Target, a SPASM domain-containing protein from Paenibacillus: MVVHFESLLQAKKYGEARQISNILKYLKMIHSSSKRDYFCGAVSHMLAVDVHGNLYPCQRFVNEKDYSLGNVMEGMDVRKESSLLSEMRLEKRTVCGECWAKNLCGGGCPQENMVLSGSINEPVDRYCNFTRSAIMDCMKLYLRLTKEDKKNLFSAKRQREQLLEDVSFDN

Starting design, a 68-residue minibinder: QTHLVIRLRGRGKSIRKVIDKSQPVFRRFVEAMRSGDTPELKSLVAKLHRALNDDDDDDDDIQVFLVR

Backbone model:
């Protein structure tokens, strides 16, 4: 993916390059020196609601009964919301404290961790090895970005365009 | 399986308060999801989005979308 992303930059196809969202995300975080306390906005900024009104941290957790946050008809389970949000912090991951990539990686998706290892806080080695390699490739790519590339990838106008990316309210 | 996703953009709103204030609309949503009433679902998505984003002084935005 990094090789393809770089070829698009060399061809000045910035719109197409921006569609490779995982690479763009790492480049943006490297550019802004961002750090993460969470992998994603599950619980705090995102919920999913099933056909019975049950609430979940995100769509990946739908039908995971142990992670239900209540029901829309009865309200959020405030204690479980608080507890789960605390448990999803990067600092709670079992192996990430000494990982050089932790603040760019964010500790992996809690739902994927849970499915693969049995714990939201335990990413598996295959994920960690792949993700470190991907982040390293993005760091090396960042060092090769031209001023033109940085302008076209990281401008405030591009942030607005990203927010307007098609989030369908129909079908 | 059909489900609804609610996502907050920004940092000013509490998703818990959003859920609590919108209970009647969510009841209709659940019923429409169970019955497969697509026109009602589209209408309710628009209504819920408007109701959740009616605070003009807040820079936050709330996205609501149906996943099938």
């Amino acid at each position: 993916m990094v090789v393809h992303f770089e070829s698009l930059l060399q061809a000045k196809k910035y719109g197409e390059a921006r569609q490779i969202s995982n690479i763009l995300k790492y480049l943006k975080m490297i550019h802004s020196s961002s750090k993460r306390d969470y992998f994603c906005g599950a619980v705090s900024h995102m919920l999913a609601v099933d056909v019975h009104g049950n609430l979940y941290p995100c769509q990946r957790f739908v039908n995971e009964k142990d992670y239900s946050l209540g029901n829309v008809m009865e309200g959020m389970d405030v204690r479980k919301e608080s507890s789960l949000l605390s448990e999803m912090r990067l600092e709670k991951r079992t192996v990430c404290g000494e990982c050089w990539a932790k603040n760019l990686c964010g500790g992996g998706c809690p739902q994927e961790n849970m499915v693969l290892s049995g714990s939201i806080n335990e990413p598996v080695d295959r994920y960690c090895n792949f993700t470190r390699s991907a982040i390293m490739d993005c760091m090396k790519l960042y060092l090769r970005l031209t001023k033109e590339d940085k302008k076209n990838l990281f401008s405030a106008k591009r942030q607005r365009e990203q927010l307007l990316e098609d989030v369908s309210f129909d079908n | 399986q059909t489900h609804l996703v609610i996502r907050l953009r920004g940092r000013g709103k509490s998703i818990r308060k959003v859920i609590d204030k919108s209970q009647p609309v969510f009841r209709r949503f659940v019923e429409a999801m169970r019955s497969g009433d697509t026109p009602e679902l589209k209408s309710l998505v628009a209504k819920l989005h408007r109701a959740l984003n009616d605070d003009d002084d807040d820079d936050d935005d709330i996205q609501v979308f149906l996943v099938r």

The site centers on target H45 to V49. The binder's first strand pairs with this stretch through backbone hydrogen bonds from L4, I6 and L8. Its first helix covers target L47, V51, V72, M73 and M76, and binder R16 forms a salt bridge with target E81. All structures and binding effects here come from computation, not from laboratory measurement. Each step applies swaps to the binder in the baseline, the best design so far.

In step 1, L4F+Q23V+V64W is predicted to leave a far poorer binder than the starting baseline. No reliable pose emerges. L4 normally lies against target V49, and helix residue Q23 hydrogen-bonds to the target M73 backbone, which a valine side chain cannot do. Bulkier rings at 4 and at second-strand position 64 may also fit badly, but the effects cannot be separated.

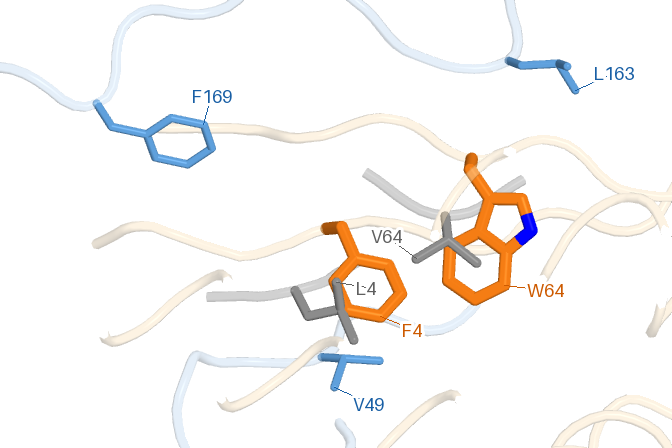
L4F and V64W near target V49, L163 and F169, with old side chains gray, new ones orange and target residues blue. In every panel, a dashed line is a polar contact in that particular model; some don't hold up in repeat predictions, and the text doesn't count them.

In step 2, the computed affinity conferred by I15F+Q23H trails the baseline's by a wide margin, and the pose is again uncertain. In the first helix, I15 rests on target M46 and L47, where a rigid ring may be too large, though Q23H could also be responsible.

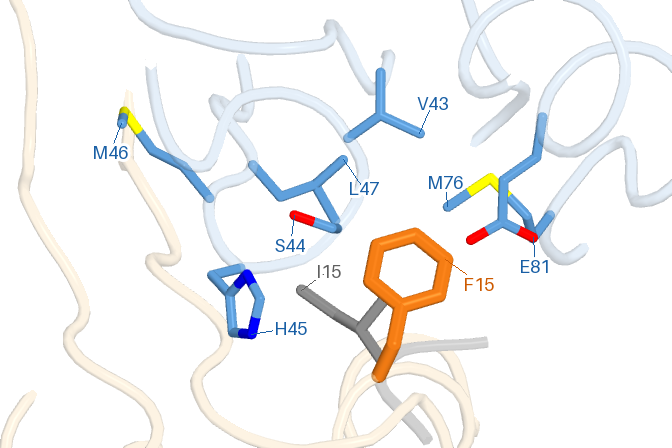
I15F beside target H45, M46 and L47.

In step 3, I15L+T38Q enhances predicted affinity and becomes the baseline. L15 keeps target M46 and L47 and adds H45, while binder F65 gains target F169. Q38, in the second helix, makes no lasting contact. Leucine's different branching plausibly suits this surface, although neither swap is tested alone.

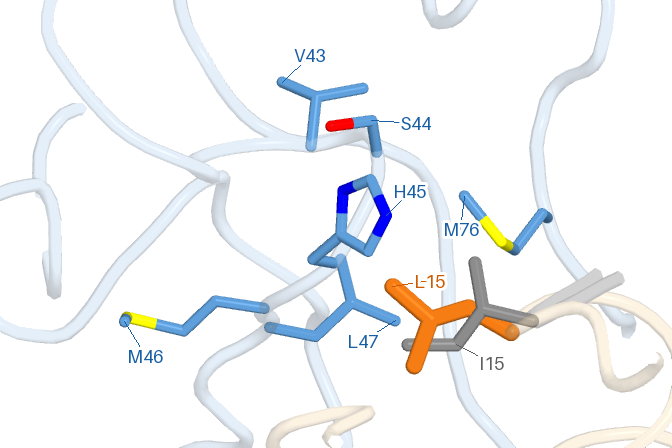
I15L beside target H45, M46 and L47.

In step 4, R7F+R27Y is predicted to make the binder much poorer. On the first strand, F7 retains target M46 and adds C58, Q59 and F169, while helix residue Y27 still lies on target M73. The extra contacts do not explain the loss, though removing two positive charges might contribute.

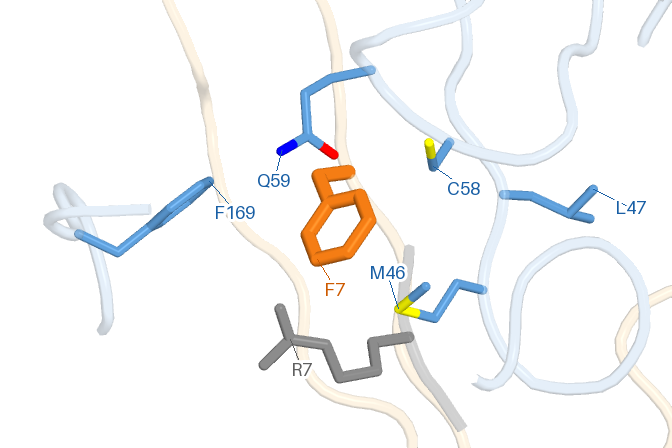
R7F near target M46, C58, Q59 and F169, with the old binder laid onto the new pose.

In step 5, modelled affinity with T2N+L4F+V30K falls far below the baseline's. The pose shifts, and F4 gives up its backbone pairing with target V49 to lie on F169. Helix position 30 loses target H52, and position 2 loses its faint contacts. Both designs carrying L4F fare badly, suggesting that a ring disturbs the strand pairing, though other swaps accompany it each time.

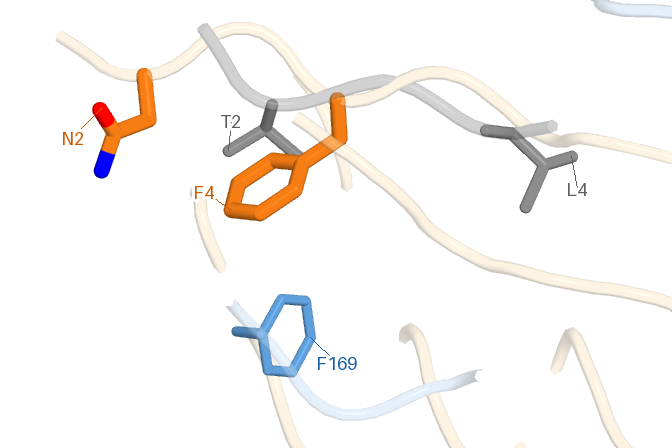
L4F and T2N with target F169, the old binder laid onto the new pose.

In step 6, V67F is roughly neutral for predicted affinity, so the baseline stays. This second-strand position leaves target F169 and only grazes Q59, and binder F65 also loses F169. These contacts appear dispensable.

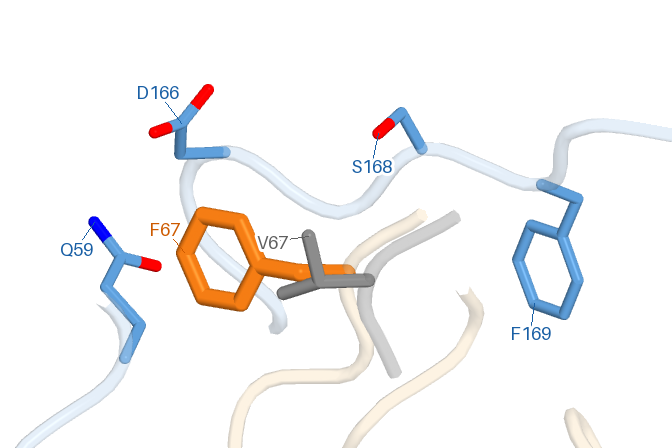
V67F near target Q59 and F169.

In step 7, R9V+R16D+D60F is expected to leave a far poorer binder. It has no dependable pose. Loop positions 9 and 60 have no steady contacts to lose, whereas R16 lies on target M76 and V78 and pairs with E81. Aspartate would put like charges together there, making R16D the likeliest cause.

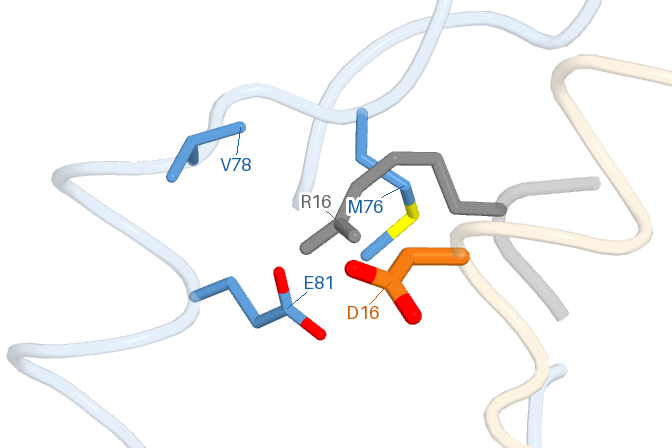
R16D near target M76, V78 and E81.

In step 8, the computed affinity conferred by L4E+F26L+L66W trails the baseline's badly, and no convincing pose forms. L4E puts a charge where leucine meets nonpolar target V49, a plausible penalty. The loss of helix residue F26's ring against target V72, or added bulk at second-strand position 66, could also matter.

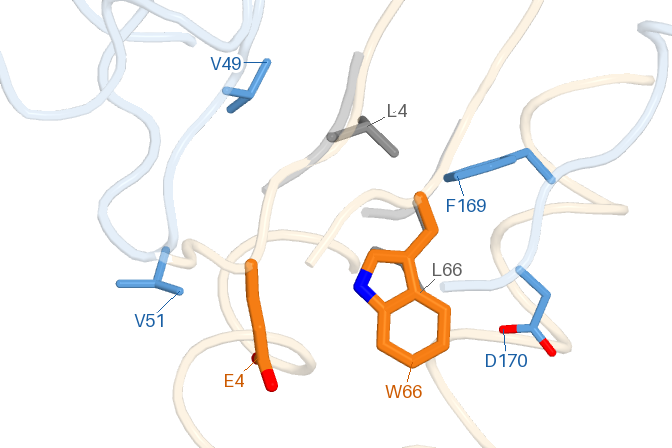
L4E and L66W near target V49, V51, F169 and D170, with the variant laid onto the earlier pose.

In step 9, L66K reduces predicted affinity. Leucine only brushes target F169 and D170, and lysine only brushes D166 and F169. Binder V30 gains target M73 and F65 loses F169, but that same loss is harmless in step 6. The contacts offer no clear explanation.

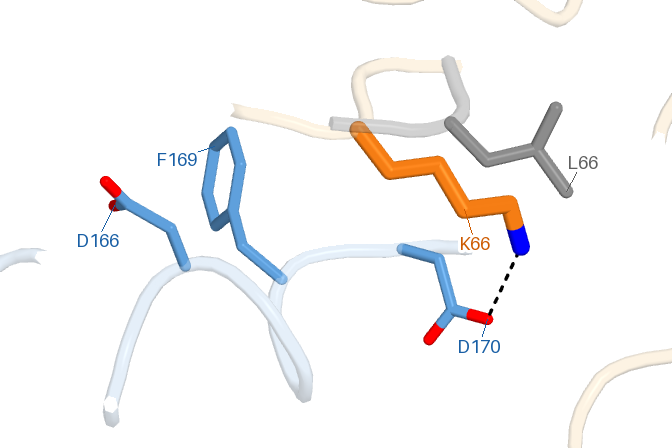
L66K near target D166, F169 and D170.

In step 10, R9W is predicted to leave a poorer binder than the baseline. The previously unengaged loop position now lies on target R160 and L163, while binder R7 and Q63 gain target V167 and L164. More contact with the target's C-terminal stretch brings no benefit, for reasons the contacts do not reveal.

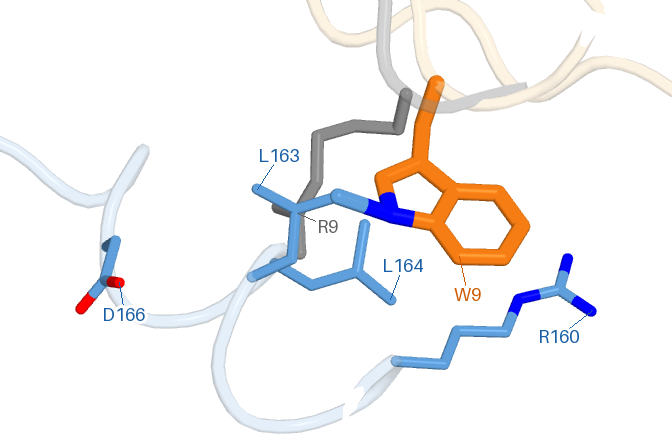
R9W near target R160, L163, L164 and D166.

In step 11, the modelled affinity conferred by L8R exceeds the baseline's, and the swap is carried forward. At the end of the first strand, R8 preserves leucine's backbone pairing and packing with target H45 and adds a hydrogen bond to the S44 backbone. Binder V5 also gains target Q59. Arginine probably suits this edge because it combines a long nonpolar stem with a hydrogen-bonding tip.

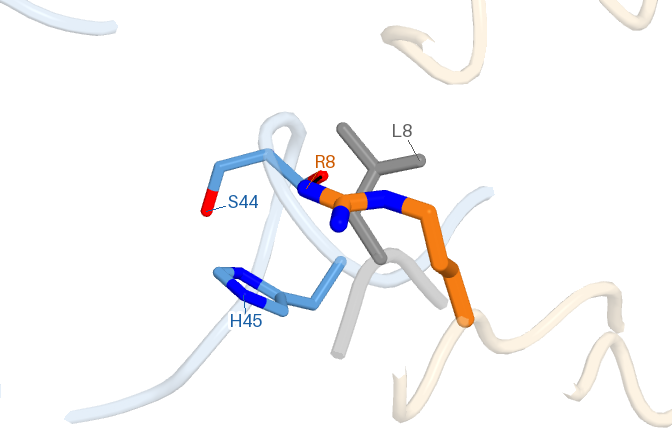
L8R beside target S44 and H45.

In step 12, G10E+R11T+I19V has little effect on predicted affinity and is not kept. Loop positions 10 and 11 remain largely clear of the target. In the helix, the shorter V19 keeps target V72 but loses L47 and L55, at no evident net cost.

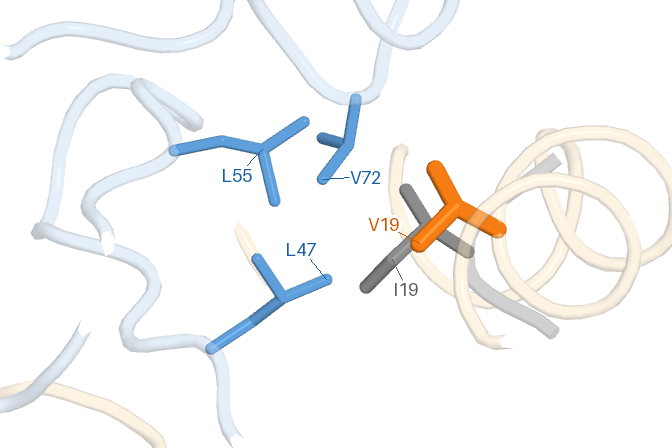
I19V near target L47, L55 and V72.

In step 13, T2M+D20E+I62V is expected to leave the binder essentially unchanged, and the baseline stands. M2 grazes target D50 and V51 as threonine does, helix position 20 loses faint contacts, and second-strand position 62 stays unengaged. A new hydrogen bond from binder Q23 to the target V72 backbone yields no net gain.

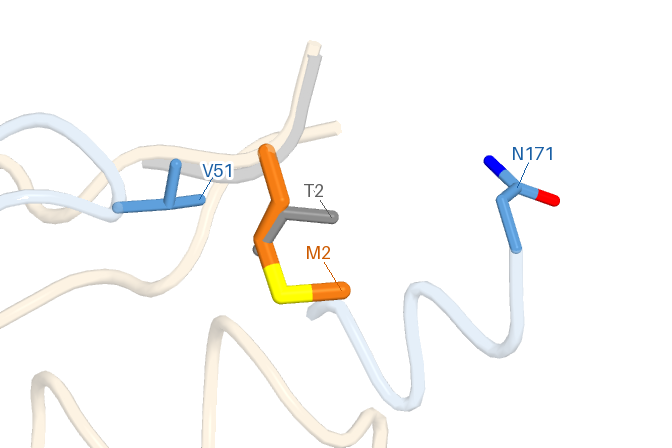
T2M near target V51 and N171, with the old binder laid onto the new pose.

In step 14, computed affinity with R16I falls far short of the baseline's, and no reliable pose remains. Isoleucine is nonpolar but lacks both arginine's reach toward target M76 and V78 and its charge for E81. This lone swap shows the position's importance in the model and supports the reading of step 7.

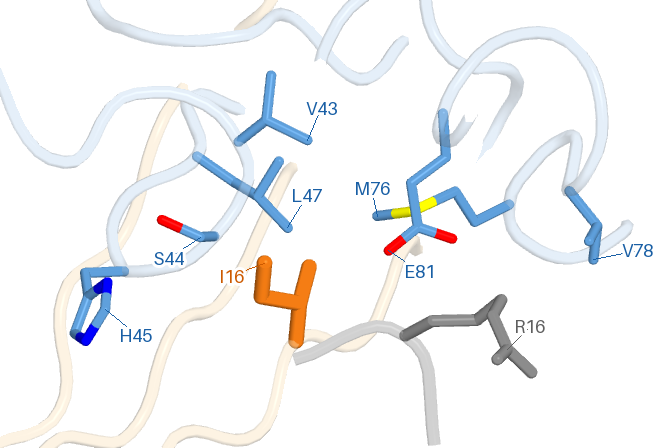
R16I near target M76, V78 and E81, with the variant laid onto the earlier pose.

In step 15, V5L+A46R is about neutral for predicted affinity and is set aside. On the first strand, L5 trades valine's packing on target Q59 for light contact with M46, L47 and Q59. R46, in the second helix, stays off the target, and binder Q23 gains target M73.

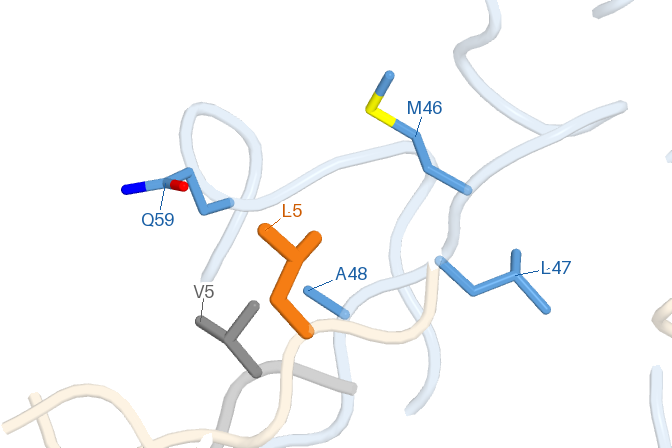
V5L near target M46, L47, A48 and Q59.

In step 16, V5L+K13G+Q23R is predicted to leave a binder much like the baseline, which is retained. L5 now meets target F169, loop position 13 stays unengaged, and R23 hydrogen-bonds to the target E74 backbone. Binder R34 loses target V51, and R8 loses its bond to target S44, so that bond may not be the whole reason L8R helps.

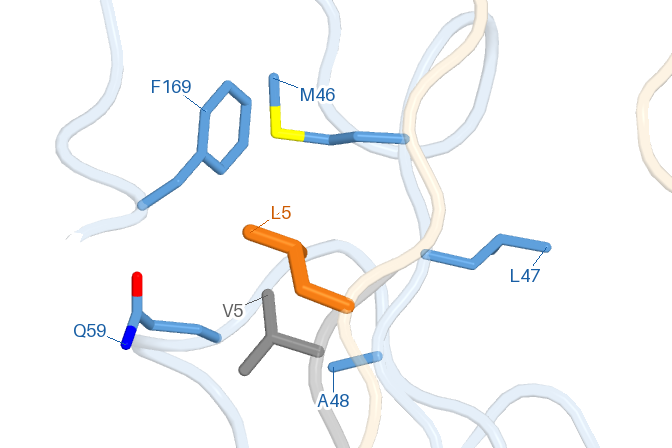
V5L near target M46, Q59 and F169.

In step 17, the modelled affinity conferred by I19V+F65R roughly equals the baseline's, and neither swap is kept. V19 loses target L47 but holds L55 and V72. On the second strand, R65 gains a hydrogen bond to target Q59, while binder R34 loses one to target H52. Position 19 again seems to tolerate a smaller side chain.

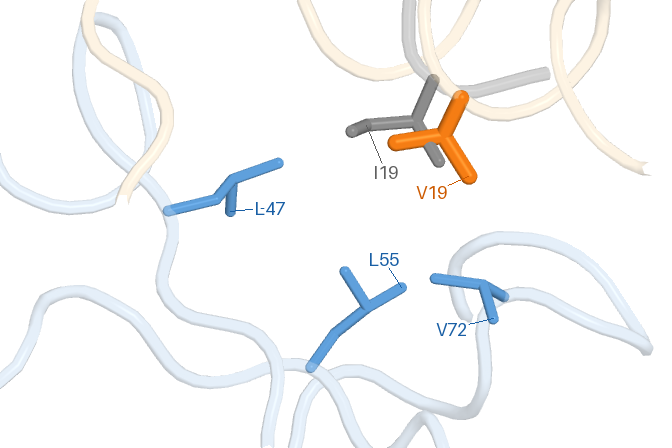
I19V near target L47, L55 and V72.

In step 18, S14N+F26L+H49L enhances predicted affinity and becomes the baseline. Loop residue N14 grazes target E81, L26 has less contact with target V72 than phenylalanine has, and second-helix L49 stays off the target. The pose shifts: binder T2 and V30 gain target V51, and Q23 bonds to the target V72 backbone, while I19 loses V72. A reseated helix may explain the gain, but no single swap can be credited. F26L alone is now an unlikely cause of the loss in step 8.

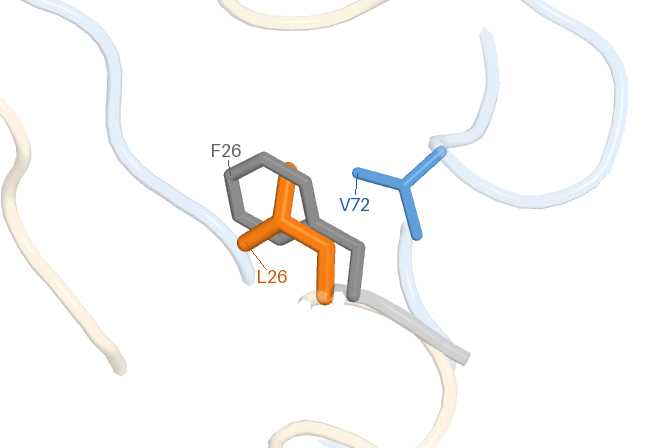
F26L beside target V72, with the old binder laid onto the new pose.

In step 19, K13L+L26W is predicted to leave a far poorer binder. L13 gains backbone pairing with target S44 and lies on H45 and M46, while W26 meets target V49 and V72. The pose shifts, moving binder L15 off target H45 toward V43, M76 and E81, and binder T2 and V5 lose target V51 and M46. The new contacts may come at the price of a better-seated arrangement.

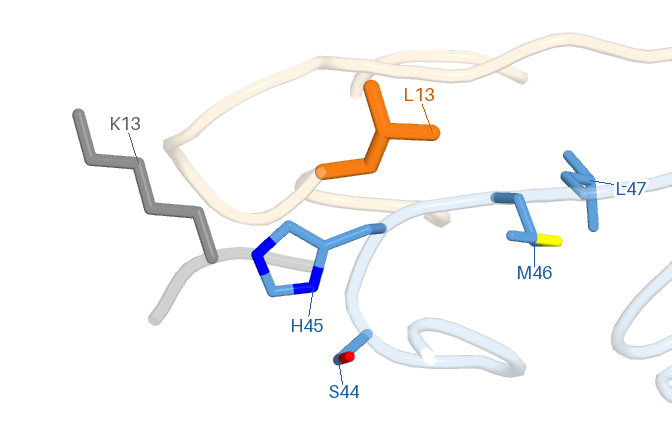
K13L near target S44, H45, M46 and L47, with the old binder laid onto the new pose.

The best design is that of step 18, carrying L8R+S14N+I15L+F26L+T38Q+H49L. It has a confidently modelled interface and is predicted to bind far better than the start.

Final design: QTHLVIRRRGRGKNLRKVIDKSQPVLRRFVEAMRSGDQPELKSLVAKLLRALNDDDDDDDDIQVFLVR

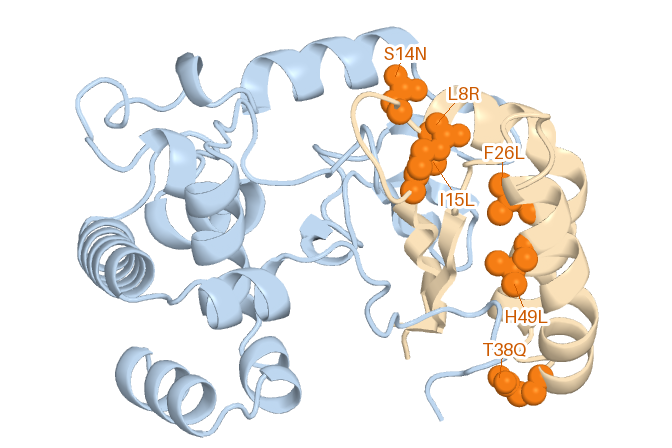
The final complex, with the target pale blue, the binder pale orange and side chains that differ from the start as orange spheres.

The predictions favor a binder strand whose positions 4, 6 and 8 pair with the backbone of target V49, L47 and H45, with leucine at 4 and arginine at 7 and 8. In the adjoining helix, they favor arginine at 16 for target M76, V78 and E81, and leucine at 15 for target H45, M46 and L47. Modest nonpolar side chains at 19, 26 and 30 and a hydrogen-bond donor such as glutamine at 23 suit the surface around target L47, V51, V72 and M73.

The clearest swap to avoid is one that strips position 16 of its long, positive side chain. R9W and L66K also lower predicted affinity on their own. Charge at 4 or 30, new aromatic rings at 4, 7 or 15, and tryptophan at 26 appear only in poorer designs, though always alongside other swaps. Extra contacts are not enough to improve the prediction, which seems to depend more on keeping the strand paired and the helix well seated.